# Reshaping a nanobody against a DUF2958 domain

A tryptophan, with a second one two positions along the same strand, marks the binding site on this DUF2958 domain-containing protein from Coriobacteriia. Beside the pair lie an alanine-rich helix and loops bearing phenylalanine and leucine.

Target sequence: MPSGPMDEGSEEMQKLVTKAIEGKAPALYETDIEGRDPFEAVAVAHYFSVFNGWDWYMTEYDPASRMAYGFVNGLEGEFGYFSIAEFEQANKAAGFELIERDAYWRPRRLSDIDRIG

Starting nanobody: QVQLVESGGGLVQPGGSLRLSCAASGFISGVDFMAWFRQAPGKEREGVSWLFIKLDSTTYVDSVKDRFTISRHNANNTVYLQMNMLKPEDTAIYYCAAFRDLLRPHDFNLEVYWGQGTQVTVSS

Here is the predicted structure of the unmutated complex.
Amino acid sequence: MPSGPMDEGSEEMQKLVTKAIEGKAPALYETDIEGRDPFEAVAVAHYFSVFNGWDWYMTEYDPASRMAYGFVNGLEGEFGYFSIAEFEQANKAAGFELIERDAYWRPRRLSDIDRIG
Amino acid sequence: QVQLVESGGGLVQPGGSLRLSCAASGFISGVDFMAWFRQAPGKEREGVSWLFIKLDSTTYVDSVKDRFTISRHNANNTVYLQMNMLKPEDTAIYYCAAFRDLLRPHDFNLEVYWGQGTQVTVSS
Repeated sequence: MPSGPMDEGSEEMQKLVTKAIEGKAPALYETDIEGRDPFEAVAVAHYFSVFNGWDWYMTEYDPASRMAYGFVNGLEGEFGYFSIAEFEQANKAAGFELIERDAYWRPRRLSDIDRIG
Repeated sequence: QVQLVESGGGLVQPGGSLRLSCAASGFISGVDFMAWFRQAPGKEREGVSWLFIKLDSTTYVDSVKDRFTISRHNANNTVYLQMNMLKPEDTAIYYCAAFRDLLRPHDFNLEVYWGQGTQVTVSS
């Protein structure tokens, strides 16, 4: 079930990228290390939508463009870019948290995530 | 394109009931959820109720829970909002909205269609 409708005041305080995530996230391209398994990159944030069953695991983030990179477990699992600004726009338009930040996420390598494996 | 037409608004006494209708036409395949929003004078438009078609589920903002019921009649592509135990604070223009998720690789793209609105007035 979706987490619920956005009520006055509280929804403006639910950030998809917190200061902690911003401080931990490598910049774009920083996890592209020659000779390293890309699944050894650390997912610093996890986003999900119960409406389509997709998961987004952020391994890189650019605060200026608000673009993220990581592993997207959607129709198929693959690496790709995704826009935090677009997630925010969709939630605002719907009046509902269609995409949520996993508040209990602890950073871990992609290879350590059972749902990817 | 999706066209939405609301009807059923009006003037009602506190404690009364109204049923709003939203008739959908045009290219309605692929609509993922429908919703009722409302806008009271001097306030921003706010969501009231959502009907998630593929999930076959409904939800409501707390202030209308147990008083309002959203439903859909498949045969005529009409969404309803049954409003019971109406209060003066429910006074607003009520809008029907349809949402289509235009999924892109890796990202979420939401397309929204709005009706013209229908006035509900609950006189104290």

All structures and outcomes here are computed, with each predicted interface judged in silico and nothing measured. Numbering runs sequentially along each chain, without an antibody scheme. Every trial makes its replacements in the nanobody, starting from the best design so far.

## Trial 1: p.Leu55Val/p.Thr59Ser/p.Phe108Leu

With three smaller side chains, the design is a poorer predicted binder and cannot be placed reliably on the target. In CDR2, Leu55 originally rests against target Phe51 and Thr59 against target Phe96, while Phe108 in CDR3 meets target Phe87, Ala90, Leu98 and Ile99. Lost hydrophobic bulk is a plausible cause, and the starting design stays.

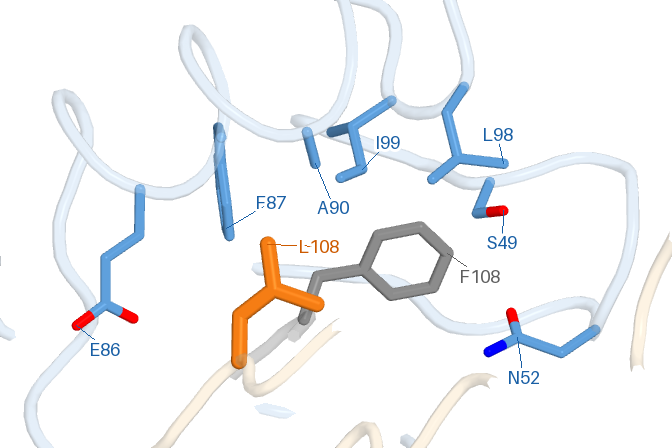
The p.Phe108Leu replacement near target Phe87, Ala90, Leu98 and Ile99, with the old side chain gray, the new one orange and target residues blue. These views use one predicted model apiece and draw its polar contacts as dashes; a bond that most other predictions lack is treated as absent in the text.

## Trial 2: p.Asp101Glu

This CDR3 replacement outperforms the starting design in silico. Asp101 only grazes target Asn52, whereas glutamate, one methylene longer, hydrogen-bonds to it. The extra reach probably helps, though neighbors also adjust: His106 gains a hydrogen bond to target Glu78, Phe108 reaches target Trp56, and Asp107 lets go of target Phe82 and Ser83. Glu101 is carried forward.

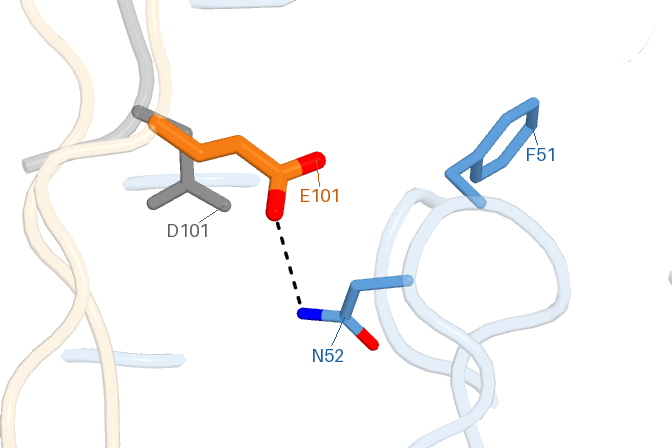
The p.Asp101Glu replacement beside target Phe51 and Asn52.

## Trial 3: p.Phe99His/p.His106Thr/p.Asp107Ser

The variant is predicted to bind worse and is dropped. Thr106 trades histidine's hydrogen bond to target Glu78 for one to the target Tyr81 backbone, and Ser107 removes a negative charge near target Glu86. Both look reasonable. However, the smaller, more polar His99 loses phenylalanine's close fit against target Ala93 and Ala94, making it the likeliest liability.

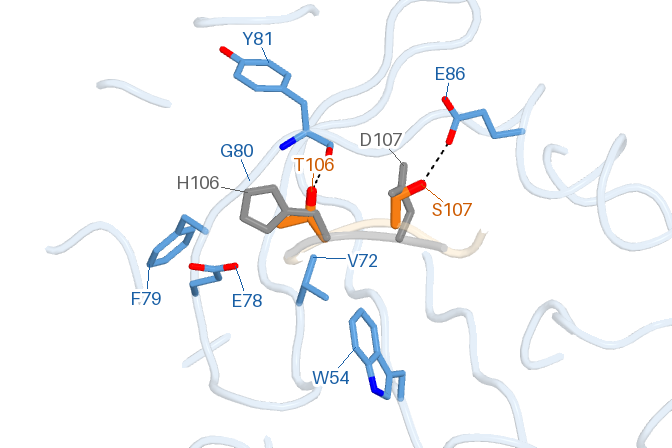
The p.His106Thr/p.Asp107Ser replacements near target Glu78, Tyr81 and Glu86.

## Trial 4: p.Phe52Tyr/p.Phe99Tyr/p.Phe108Gln

This combination underperforms badly in silico, yields no dependable complex and is discarded. All three nanobody phenylalanines cover nonpolar target surface: Phe52 at Phe51 and Phe96, Phe99 at Ala93 and Ala94, and Phe108 at Trp56, Leu98 and Ile99. Burying hydroxyls or an amide there may cost too much desolvation.

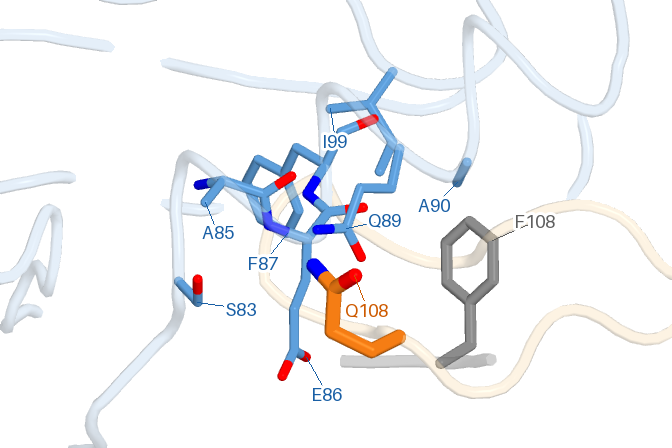
The p.Phe108Gln replacement, overlaid on the earlier pose, near target Phe87, Ala90 and Ile99.

## Trial 5: p.Pro105Gly/p.His106Thr/p.Asp107Ser

The result is a better predicted binder, and all three replacements are kept. Thr106 again hydrogen-bonds to the backbones of target Trp56 and Tyr81, and Ser107 again removes the like charge near target Glu86. Gly105, like the proline, makes little contact, but its flexibility may let the loop settle, as Leu103 leaves target Leu75 for target Asn52 and Trp56. The contrast with trial 3 could reflect keeping Phe99, adding Gly105, or both.

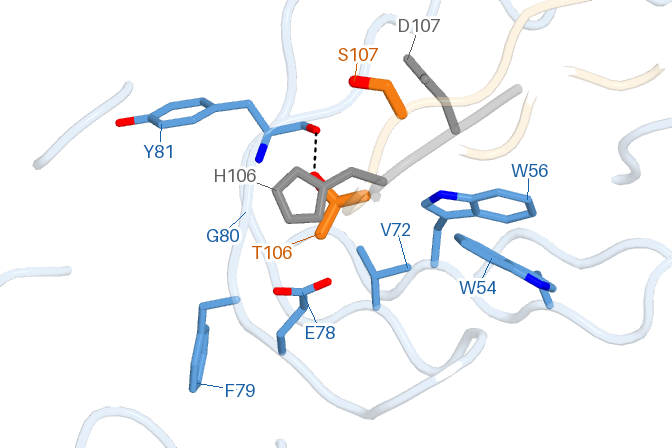
The p.His106Thr/p.Asp107Ser replacements among target Trp56, Val72, Glu78 and Tyr81.

## Trial 6: p.Glu101Val/p.Leu103Glu/p.Phe108Leu

These replacements underperform in silico and are not retained. Val101 touches target Leu98 but cannot hydrogen-bond to target Asn52. Glu103 brings a charge beside target Trp54 and loses target Trp56, while Leu108 gives up target Phe87, Ala90 and Ile99. Any of these losses could contribute.

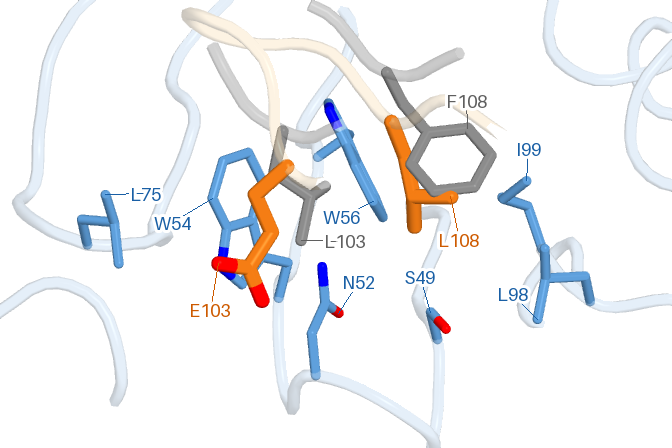
The p.Leu103Glu/p.Phe108Leu replacements near target Trp54, Trp56 and Leu98.

## Trial 7: p.Ser57Ala

Predicted binding is essentially unchanged. Neither side chain at this CDR2 position makes lasting contact with the target, so the hydroxyl seems to matter little. Ser57 stays.

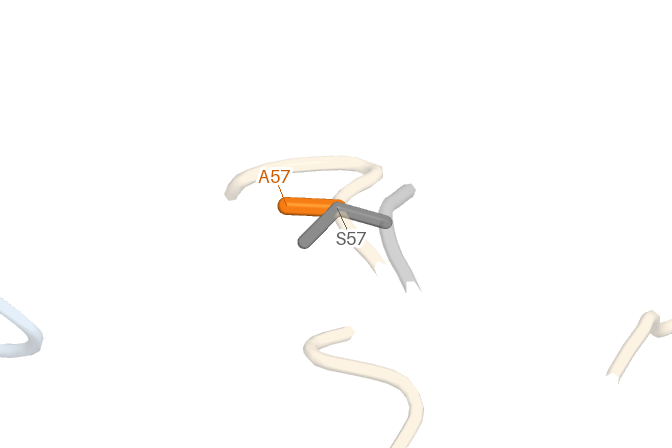
The p.Ser57Ala replacement, with no target residue close enough to draw.

## Trial 8: p.Thr59Gln/p.Gly105Ser/p.Thr106Val

The variant is a much poorer predicted binder and is set aside. Valine has nearly threonine's shape and still fits against target Val72, Glu78 and Gly80, but lacks the hydroxyl to bond with the target Tyr81 backbone. Ser105 gains a hydrogen bond to target Glu78, yet may restrict the loop, and Leu103 slips off target Trp56. Gln59, like the threonine, hardly engages the target.

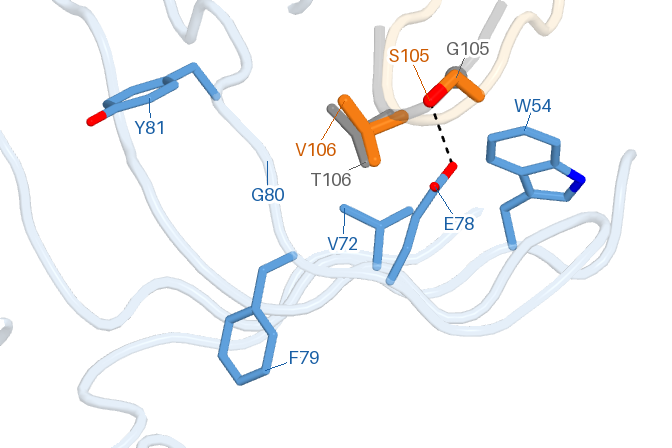
The p.Gly105Ser/p.Thr106Val replacements near target Val72, Glu78 and Tyr81.

## Trial 9: p.Phe108Leu

On its own, this replacement is predicted to bind worse. Phenylalanine spans target Trp56, Phe87, Ala90, Leu98 and Ile99, while leucine keeps only Trp56. A new hydrogen bond from Ser107 to target Glu86 does not compensate. The pocket appears to need a large ring, which may partly explain trials 1 and 6, and Phe108 remains.

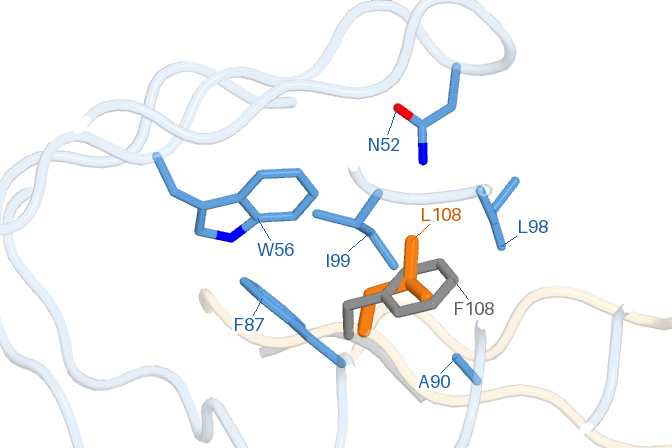
The p.Phe108Leu replacement among target Trp56, Phe87, Ala90, Leu98 and Ile99.

## Trial 10: p.Thr59Ile/p.Ser107His/p.Phe108Tyr

This set outperforms the best design so far in silico and is adopted. Where Thr59 only skims target Pro5, the larger, nonpolar Ile59 fits against both Pro5 and target Phe51. Tyr108 preserves the ring and most of its contacts, exchanging target Leu98 for target Trp54. His107, like serine, only brushes target Tyr81. Fuller packing at 59 and 108 is a plausible explanation, though neither is tested alone.

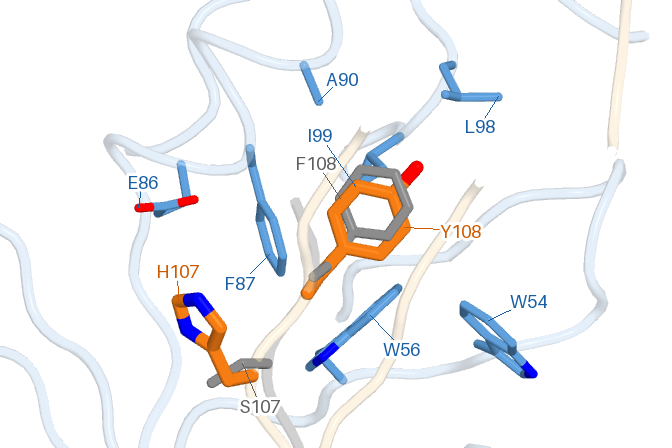
The p.Ser107His/p.Phe108Tyr replacements near target Trp54, Trp56, Glu86 and Phe87.

## Trial 11: p.Phe52Tyr/p.Leu103Thr/p.Thr106Ile

The design is predicted to bind far worse and is not kept. Ile106 still touches target Tyr81, but loses the hydrogen bond to its backbone and the seat against target Val72, Glu78 and Gly80. Tyr52 trades target Phe96 for target Asn52, and the shorter Thr103 loses target Gly74. New hydrogen bonds from His107 and Tyr108 apparently cannot offset the disrupted fit.

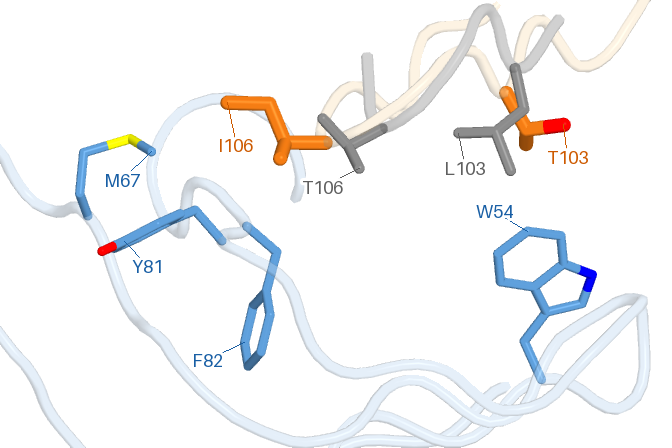
The p.Leu103Thr/p.Thr106Ile replacements near target Trp54, Tyr81 and Phe82, with the old binder overlaid on the new pose.

## Trial 12: p.Leu103Met

In silico, the variant performs about the same. Methionine keeps the contact with target Trp54 and reaches target Trp56 instead of Gly74, suggesting that either sizeable nonpolar chain serves here. Leu103 stays.

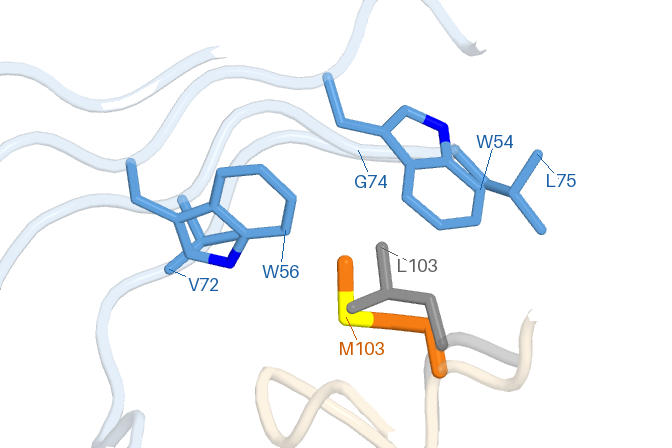
The p.Leu103Met replacement beside target Trp54, Trp56 and Gly74.

## Trial 13: p.Phe52Ile/p.Gly105Gln/p.Leu110Arg

A far poorer predicted binder results, with no trustworthy binding position, and it is dropped. Ile52 removes the ring that meets target Phe51 and Phe96, and Gln105 adds bulk to the loop near target Glu78. Arg110 puts a charge where leucine covers target Ala90 and Leu98. Their separate effects are unknown.

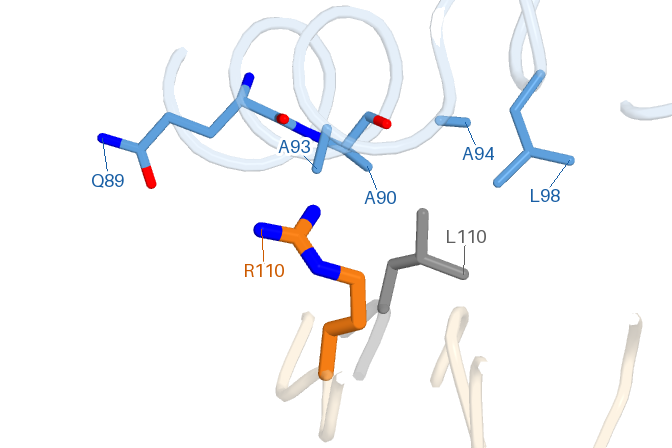
The p.Leu110Arg replacement near target Ala90, Ala93, Ala94 and Leu98.

## Trial 14: p.Glu101Tyr/p.Tyr108Gly/p.Leu110Phe

This variant underperforms sharply in silico, finds no reliable placement and is discarded. Glycine at 108 would empty the pocket between the target's tryptophans and helix, a likely cause given trial 9. Tyr101 also replaces the carboxylate bonded to target Asn52, and Phe110 may crowd target Ala90 and Leu98.

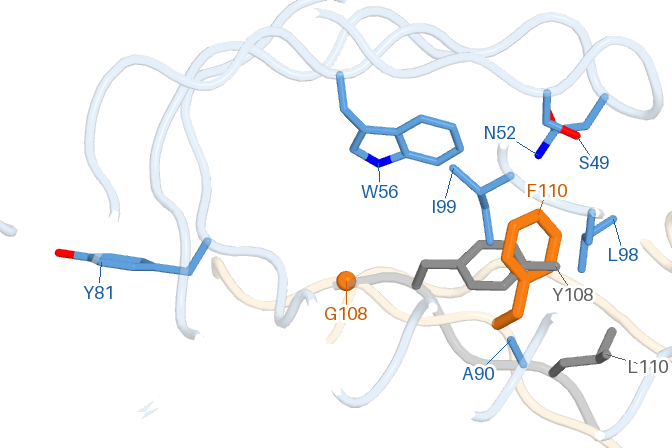
The p.Tyr108Gly/p.Leu110Phe replacements near target Trp56, Ala90, Leu98 and Ile99.

## Trial 15: p.Glu101Asp/p.Leu103Met/p.Gly105Ser

Although each replacement is conservative, the variant is predicted to bind much worse and is not adopted. Asp101 still hydrogen-bonds to target Asn52 but loses target Trp54, Met103 holds only Trp54, and Ser105 makes little contact. The loop seems to shift, as Thr106 leaves target Val72 and Glu78, and Tyr108 leaves Trp54. Since Met103 alone is neutral, Asp101, Ser105 or the combination is the likelier cause.

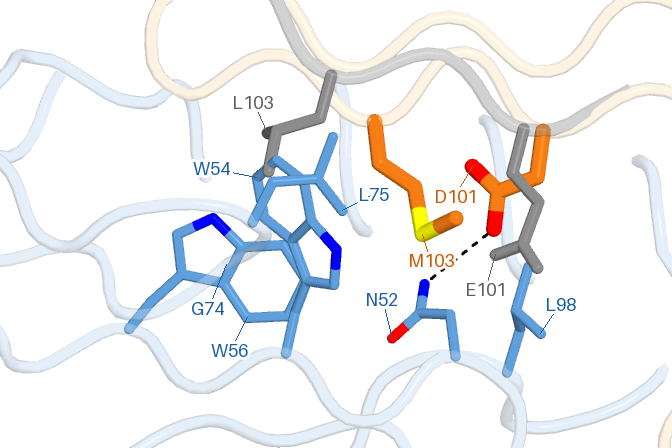
The p.Glu101Asp/p.Leu103Met replacements near target Asn52, Trp54 and Gly74.

## The final design

The overall best comes from trial 10 and carries p.Thr59Ile/p.Asp101Glu/p.Pro105Gly/p.His106Thr/p.Asp107His/p.Phe108Tyr. It is a far better predicted binder than the start, with a confidently modelled interface.

Final nanobody: QVQLVESGGGLVQPGGSLRLSCAASGFISGVDFMAWFRQAPGKEREGVSWLFIKLDSTIYVDSVKDRFTISRHNANNTVYLQMNMLKPEDTAIYYCAAFRELLRGTHYNLEVYWGQGTQVTVSS

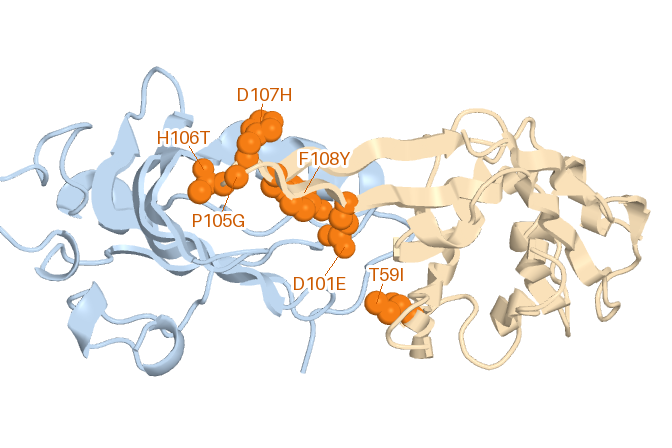
The whole final complex, with the target pale blue, the nanobody pale orange and side chains that differ from the start as orange spheres.

## What this target wants

The predictions favor an aromatic ring at nanobody position 108, filling the pocket around target Trp56, Phe87 and Ile99, and glutamate at 101, reaching target Asn52. Single replacements support both. Combined replacements point to threonine at 106 for the target Tyr81 backbone, glycine at 105, and no negative charge at 107 near target Glu86.

Around these, the predictions favor nonpolar cover: leucine or methionine at 103 against target Trp54, phenylalanine at 52 and isoleucine at 59 against target Phe51, and Phe99 and Leu110 along the target helix. Avoid shrinking or charging these side chains, removing the ring at 108 or losing the hydroxyl at 106. In these models, a new hydrogen bond seldom makes up for lost packing.